Minibinder substitutions against a radical SAM C-terminal extension domain-containing protein

The target was a radical SAM C-terminal extension domain-containing protein from Draconibacterium halophilum.

Target sequence: MDAINATAKRGIYTGAHLILGLPGESRETILAHADKMNELPITALKLHQLQLVKGTIMAKQMKTNPEWFQFYTADEYIDLTVDFIERLSPDIAIERFVSQSPKDLLISPDWGLKNFEFVAKVEKRLEERGTWQGKLRAKNE

Starting binder sequence: QVTLDRSYFIFYGRNEKDALEALIQALREKFGDRARSVLRLIEKYKDNFDFAFQLLGQFLYTIFQ

Computed backbone of the complex, before any changes:
């Protein structure tokens, strides 16, 4: 699909969904996803925190193998998100930082934050750390 | 067009509804009964696109481990 991808980049919206923190993924693996996103012909990215949802295979896996899962506080996930954003090309618009699952099905996490509150905290953390989207992106690979 | 990977997926097009419907059909065709439970949840909550894509991503990650 390479020829069409090159042509499509001239103004065609191309999006990706990415979950940060899938079971078994190290911090380094999670952050390396930014390098992968930078290689893709995408213009937009929607980020999801991992959400354990009733009736899913991963909810069962959490019960039997909790050591596969990383629990994040909101503050820890904000920092992870900032670390990810530092490596993400500024040409990619982040259209979602966190997602929302139906409340009656969600097992975790529940940080008590609406999406706009999470975004505001990420933006504040970027300012506090003196960093920005793409500051640490890989160049000339 | 939709690209599937164990950690992420890409869609091309003008709206997420068309991309989601294509993904649902592809999962049904490729995985059959193995996808039945996840597809039932996705179909029930299809208007919540972020939730649907969360479930798809989890399913693919589990299948390709």
């Amino acid at each position: 699909m390479d020829a069409i991808n090159a042509t499509a980049k001239r103004g065609i919206y191309t999006g990706a969904h990415l979950i940060l923190g899938l079971p078994g993924e190290s911090r380094e693996t999670i952050l390396a996803h930014a390098d992968k996103m930078n290689e893709l012909p995408i213009t937009a990215l929607k980020l999801h925190q991992l959400q354990l949802v009733k009736g899913t295979i991963m909810a069962k896996q959490m019960k039997t193998n909790p050591e596969w899962f990383q629990f994040y506080t909101a503050d820890e996930y904000i920092d992870l998100t900032v670390d990810f954003i530092e490596r993400l090309s500024p040409d990619i618009a982040i259209e979602r930082f966190v997602s929302q699952s139906p409340k009656d099905l969600l097992i975790s996490p529940d940080w008590g934050l609406k999406n706009f509150e999470f975004v505001a905290k990420v933006e504040k953390r970027l300012e506090e750390r003196g960093t920005w989207q793409g500051k640490l992106r890989a160049k000339n690979e | 067009q939709v690209t599937l990977d164990r950690s992420y997926f890409i869609f091309y097009g003008r709206n997420e509804k068309d991309a989601l419907e294509a993904l649902i059909q592809a999962l049904r065709e490729k995985f059959g009964d193995r996808a039945r439970s996840v597809l039932r949840l996705i179909e029930k909550y299809k208007d919540n696109f972020d939730f649907a894509f969360q479930l798809l991503g989890q399913f693919l990650y589990t299948i390709f481990q």

All structures and binding outcomes here were computed, and none was measured in an experiment.

1. T to L at position 62, in the binder's third helix, was predicted to be harmless, and the starting sequence remained the working design. Threonine touched target I57, while the larger leucine also reached target M58. The extra nonpolar contact brought no clear benefit.

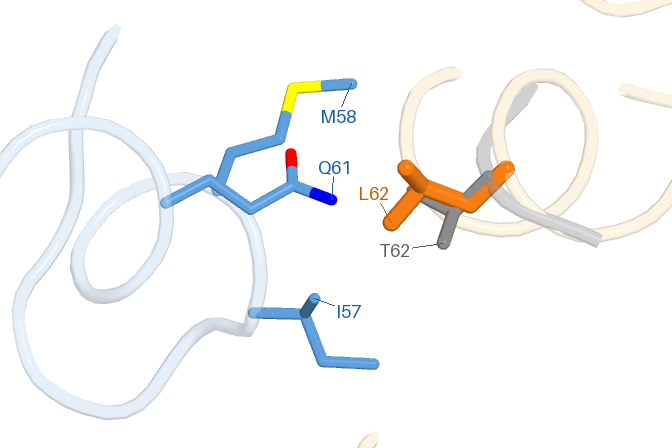
T to L at position 62 beside target I57, M58 and Q61, with the old side chain gray, the new one orange and target residues blue. Only one of the repeated predictions is pictured each time, with dashes for its possible hydrogen bonds; the text follows the consensus of the predictions, so the two can differ.

2. F to N at position 9 and I to V at position 10, in the binder's strand, with Q to F at position 58 in the third helix, scored far below the working design. N9 made a backbone hydrogen bond with target H17, and position 10 stayed loosely engaged. F58 lay against target I19, Q51 and M58 but lacked glutamine's hydrogen bond to the Q51 backbone. No substitution was tested separately, so the cause remained open.

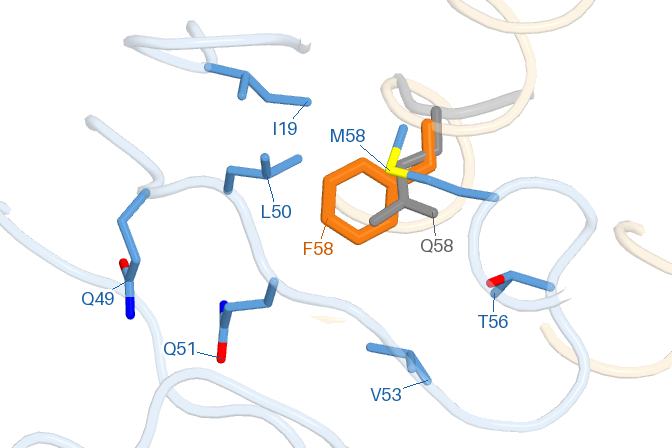
Q to F at position 58, with target I19, L50, Q51 and M58.

3. F to L at position 51, in the third helix, underperformed in silico. Phenylalanine covered target V53, S101, P102 and L105, whereas leucine reached only V53 and P102. The broad ring was probably needed to span this largely nonpolar patch.

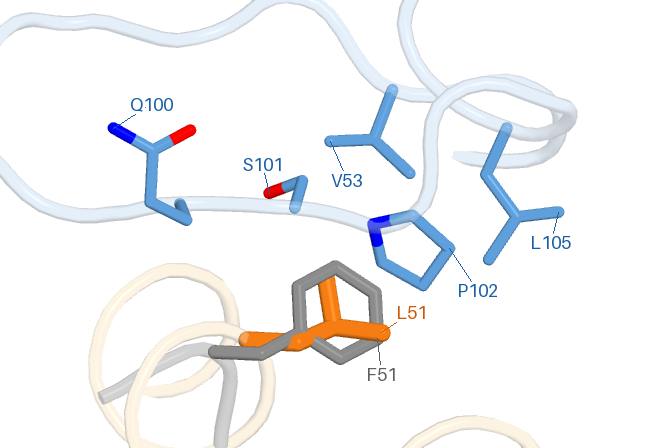
F to L at position 51, with target V53, S101, P102 and L105.

4. Q to H at position 54, in the third helix, scored level with the working design and was not kept. Histidine preserved the hydrogen bonds to target H48 and the Q51 backbone. It lost the one to the target Q49 backbone but fitted against target H48, L50 and Q51, apparently an even trade.

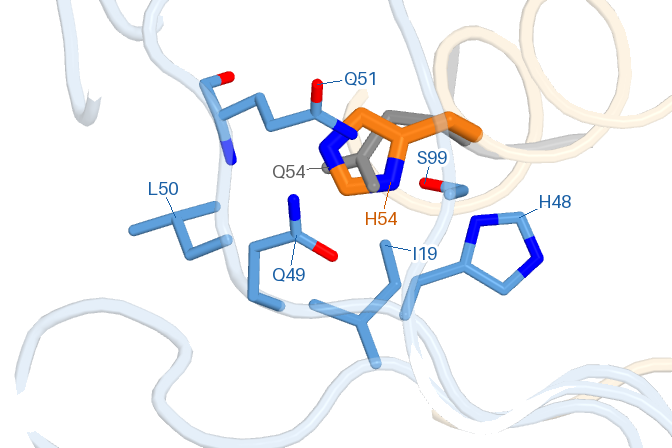
Q to H at position 54, with target I19, H48, Q49, L50 and Q51.

5. Y to R at position 12, in the strand, was predicted to be tolerated, without a gain to carry forward. Tyrosine had only grazed target T14, so there was probably little to lose. Arginine rested on target I12, and binder R14 gained a salt bridge with target E95.

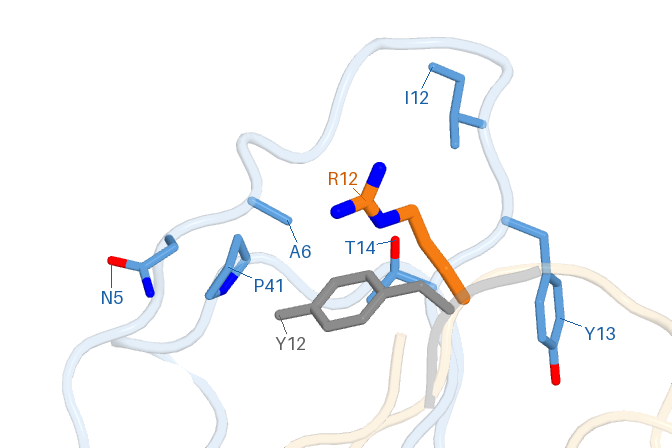
Y to R at position 12, with target I12, Y13 and T14.

6. F to Y at position 11, Y to F at position 12 and Q to H at position 54 together outperformed the working design in silico and were all carried forward. Two loosely engaged strand positions settled in: Y11 against target P41 and I42, and F12 along target Y13, G15, A16 and H17. Binder F12 and G13 made backbone hydrogen bonds to target G15, while H54 repeated its round 4 contacts. Since H54 alone had been neutral, closer strand pairing was a plausible explanation, though no single substitution could be credited.

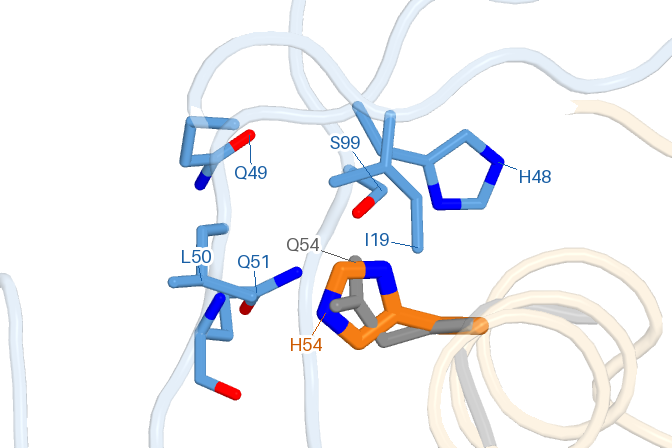
Q to H at position 54, with target I19, H48, L50 and Q51.

7. Y to N at position 45, in the second helix, was predicted to be harmful. Tyrosine had leaned on target P102 and L105, which the short, polar asparagine hardly reached, and the binder shifted on the target. Aromatic rings fit well against proline, and losing that fit probably mattered.

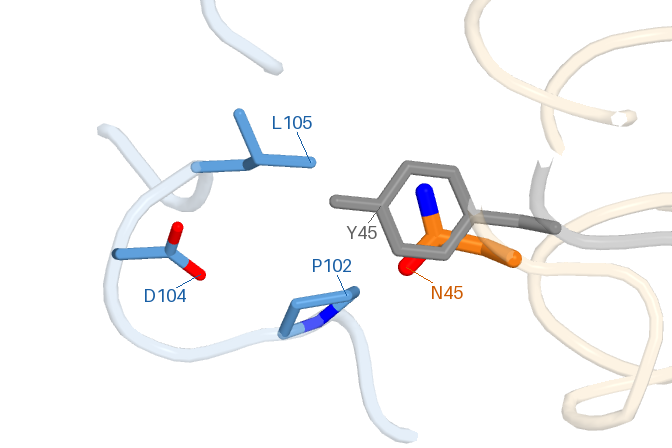
Y to N at position 45, with target P102, D104 and L105.

8. Y to N at position 11, in the strand, scored below the working design. N11 made a backbone hydrogen bond to target G15 but gave up tyrosine's contacts with target P41 and I42. Backbone pairing apparently could not replace the surface that a large ring buried.

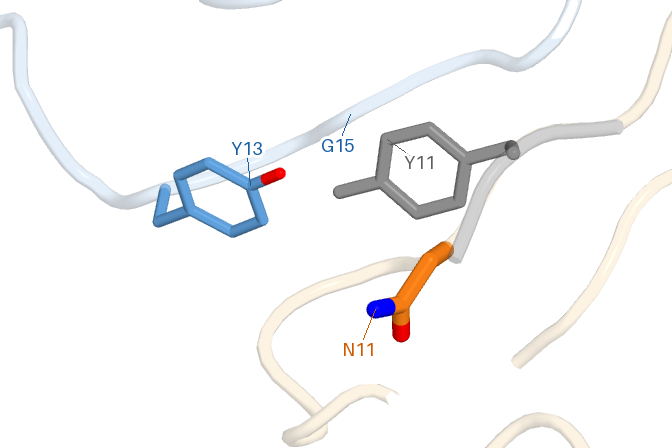
Y to N at position 11 near target Y13 and G15, with the old binder laid onto the new pose.

9. R to F at position 6 in the opening loop, F to E at position 12 in the strand and F to M at position 53 in the third helix jointly underperformed in silico. F6 removed a positive charge near target K36, and M53 kept the contact with target H17. E12 left the target stretch from Y13 to H17 and hydrogen-bonded to target T7. That departure may have contributed, but this round did not isolate it.

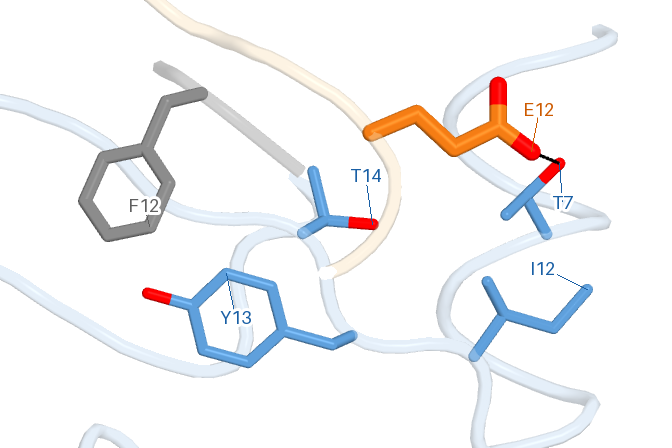
F to E at position 12 near target T7, I12, Y13 and T14, with the old binder laid onto the new pose.

10. Q to I at position 1, V to F at position 2 and F to E at position 53 were predicted to be very damaging together. The two N-terminal positions made no lasting target contact before or after. E53 stayed against target H17 and gained a salt bridge with target K46. Partly burying a charge in place of a ring may have cost more than the bridge returned, although the other substitutions could not be excluded.

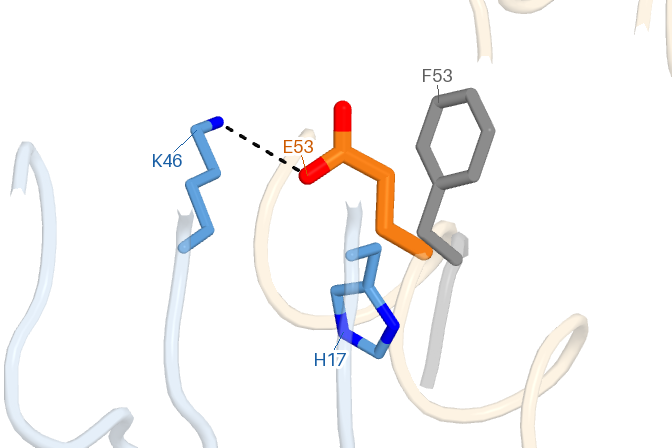
F to E at position 53, with target H17 and K46.

11. F to E at position 12, this time alone, scored far below the working design. Glutamate touched only target T14, losing phenylalanine's wider contacts and the backbone hydrogen bond to target G15. Arginine had been tolerated in the starting sequence, so the trouble may have been specific to an acid or to the revised strand. The contacts did not explain why round 9 suffered less.

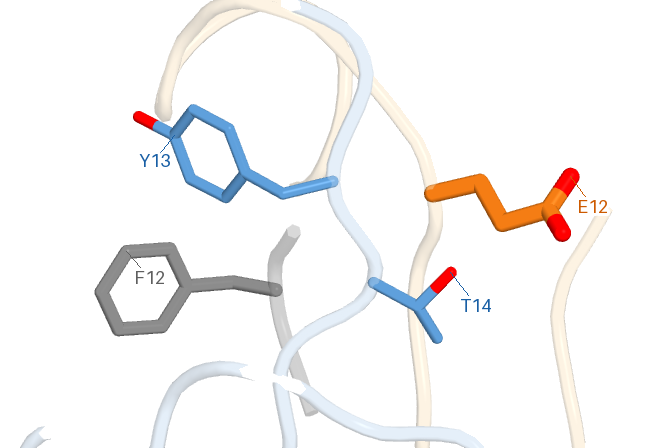
F to E at position 12 near target Y13 and T14, with the old binder laid onto the new pose.

12. R to M at position 14, in the loop after the strand, with H to Y at position 54 and T to V at position 62, was predicted to be tolerated but was not adopted. The binder shifted, and M14 lost arginine's contact with target I12. Y54 kept the hydrogen bond to the target Q51 backbone but not the one to target H48, while V62 added target M58. Gains and losses may have cancelled.

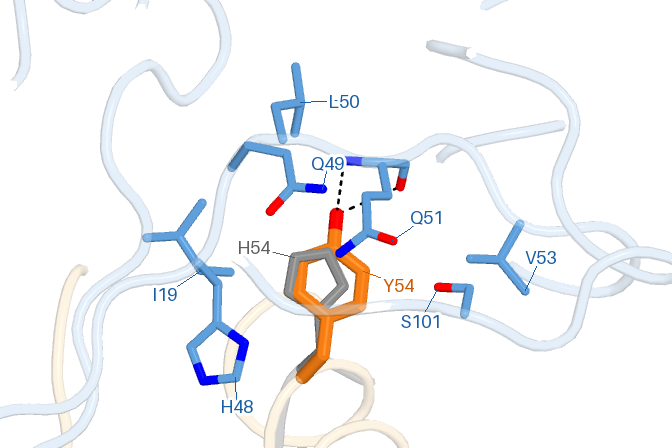
H to Y at position 54, with target I19, H48 and Q51.

13. V to H at position 2, Q to L at position 58 and T to S at position 62 scored about the same as the working design, which stayed unchanged. H2 had no stable partner. L58 met target V53 and M58 without bonding to the Q51 backbone, and S62 gained a hydrogen bond to target Q61. The bond made by binder Q58 therefore seemed dispensable, at least in this combination.

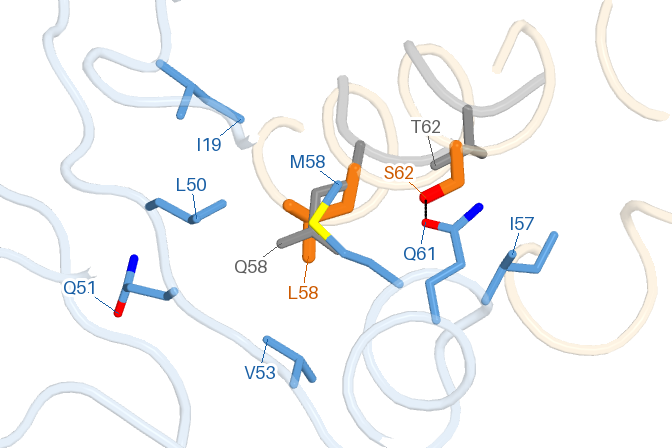
Q to L at position 58 and T to S at position 62, with target Q51, V53, I57, M58 and Q61.

14. F to I at position 53, in the third helix, was predicted to be damaging. Both side chains touched target H17, so the contact alone did not explain the drop. A flat aromatic face probably suited the histidine ring better than a branched aliphatic group did.

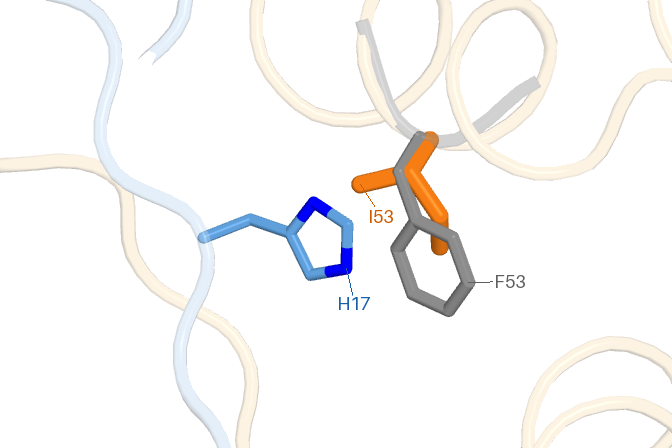
F to I at position 53, with target H17.

15. R to M at position 14, now alone, underperformed in silico. Arginine had lain against target I12, whereas methionine found no consistent partner, suggesting that this loop position suited the long, charged side chain. The accompanying substitutions in round 12 may have offset this loss.

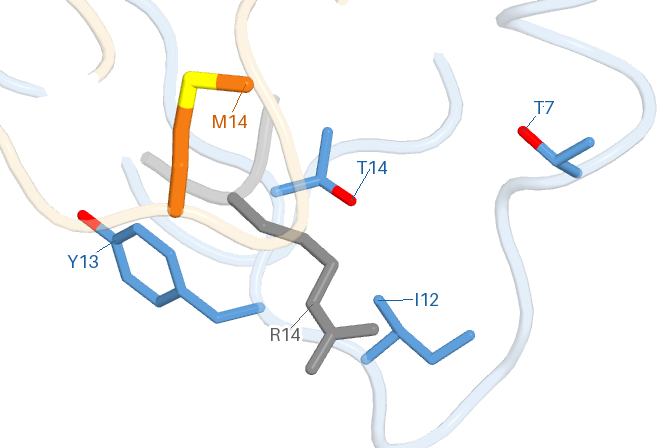
R to M at position 14, with target T7, I12, Y13 and T14.

16. Q to H at position 1, Y to E at position 11 and, in the third helix, Y to L at position 61 scored far below the working design. H1 stayed unengaged. Like asparagine in round 8, E11 paired with the target G15 backbone but lost target P41 and I42. L61 touched target L22 and M58, giving up tyrosine's contact with target P23 and the hydrogen bond to its backbone. Either lost ring could have contributed.

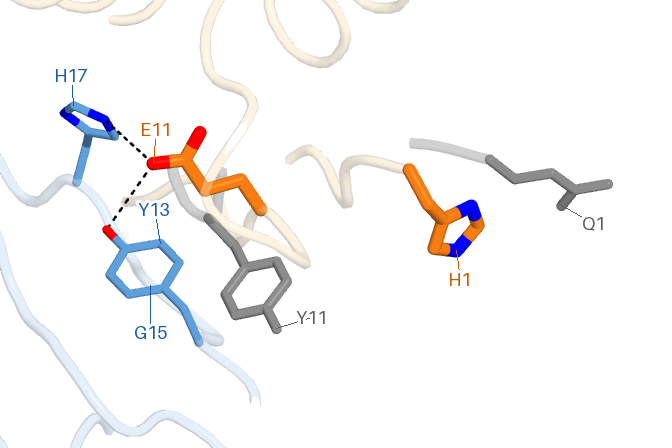
Y to E at position 11 and Q to H at position 1, with target Y13, G15 and H17 and the old binder laid onto the new pose.

17. Y to Q at position 8 in the opening loop, E to L at position 16 in the first helix and F to M at position 51 were predicted to be very harmful as a set. Q8 hydrogen-bonded to the target I19 backbone but lost target H33 and K36. L16 could form neither glutamate's salt bridge with target K46 nor its hydrogen bond to target H17. M51 retained only target P102, echoing round 3. The losses probably added up.

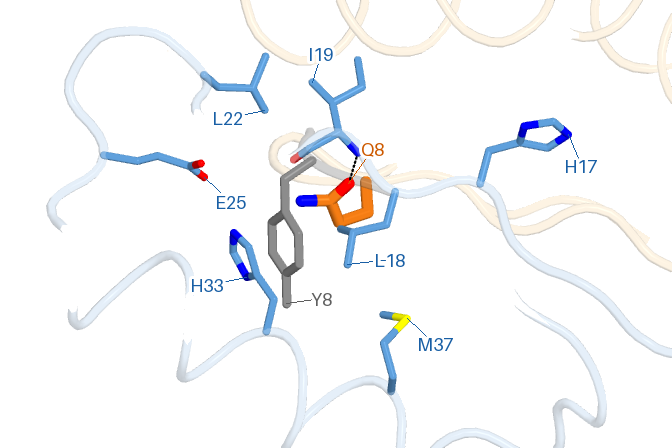
Y to Q at position 8, with target L18, I19, H33 and M37.

18. S to Y at position 7, in the opening loop, was predicted to be advantageous and was kept. Serine had only brushed target L22, while tyrosine lay against target H33. Binder Y8 moved onto target M37 and L40, and binder F9 paired with the target H17 backbone. Those two changes had also appeared in several losing rounds, so the new ring contact was the likelier source of the gain.

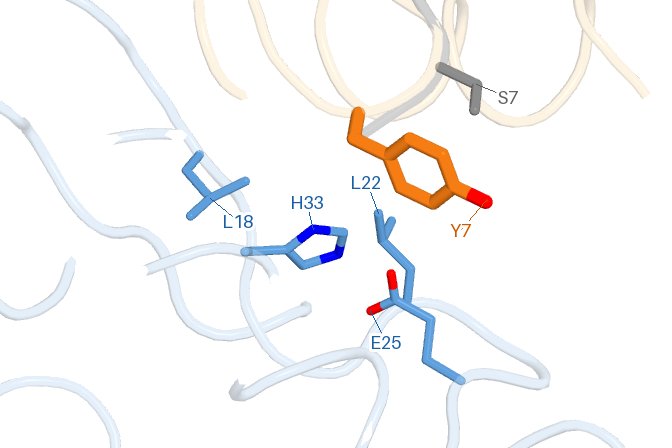
S to Y at position 7, with target L18, L22, E25 and H33.

The best design was the one from round 18. It carried S to Y at position 7, F to Y at position 11, Y to F at position 12 and Q to H at position 54. It scored far above the starting binder, and its interface was predicted with confidence.

Final binder sequence: QVTLDRYYFIYFGRNEKDALEALIQALREKFGDRARSVLRLIEKYKDNFDFAFHLLGQFLYTIFQ

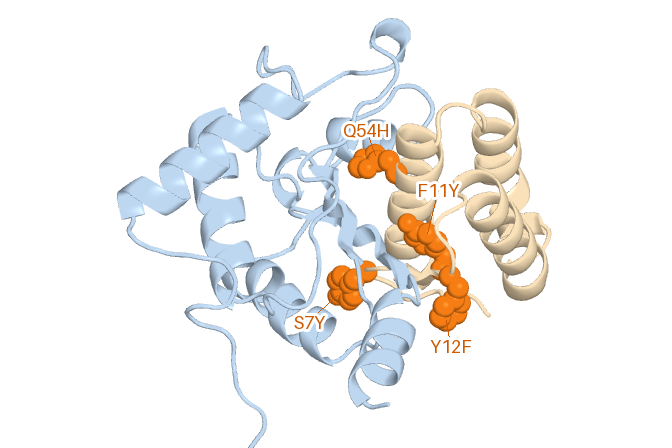
The final complex, with the target pale blue, the binder pale orange and side chains that differ from the start as orange spheres.

The predictions favored an aromatic-rich binder strand paired with the backbone of target Y13, G15 and H17. In the final model, binder Y11 lay over those three residues and binder F12 over target T14. This differed from round 6, so the value of the rings was better supported than their exact partners. Nearby, the favored design placed Y7 on target H33 and Y8 on target K36, M37 and L40. It also paired binder R14, E16 and D50 with target E95, K46 and R96, respectively, though of these three only R14 was tested alone.

In the helices, the predictions favored large rings: binder Y45 and F51 over target P102 and L105, and binder F53 against target H17. Binder Y61 at target P23 had less direct support. Position 54 accepted side chains that could hydrogen-bond to the target Q51 backbone, position 62 was permissive, and position 58 accepted leucine in one combination. The predictions argued against replacing the rings at positions 11, 45, 51 and 53 with smaller side chains, exchanging R14 for methionine, or placing an acid at position 12 and, less certainly, at 11 or 53.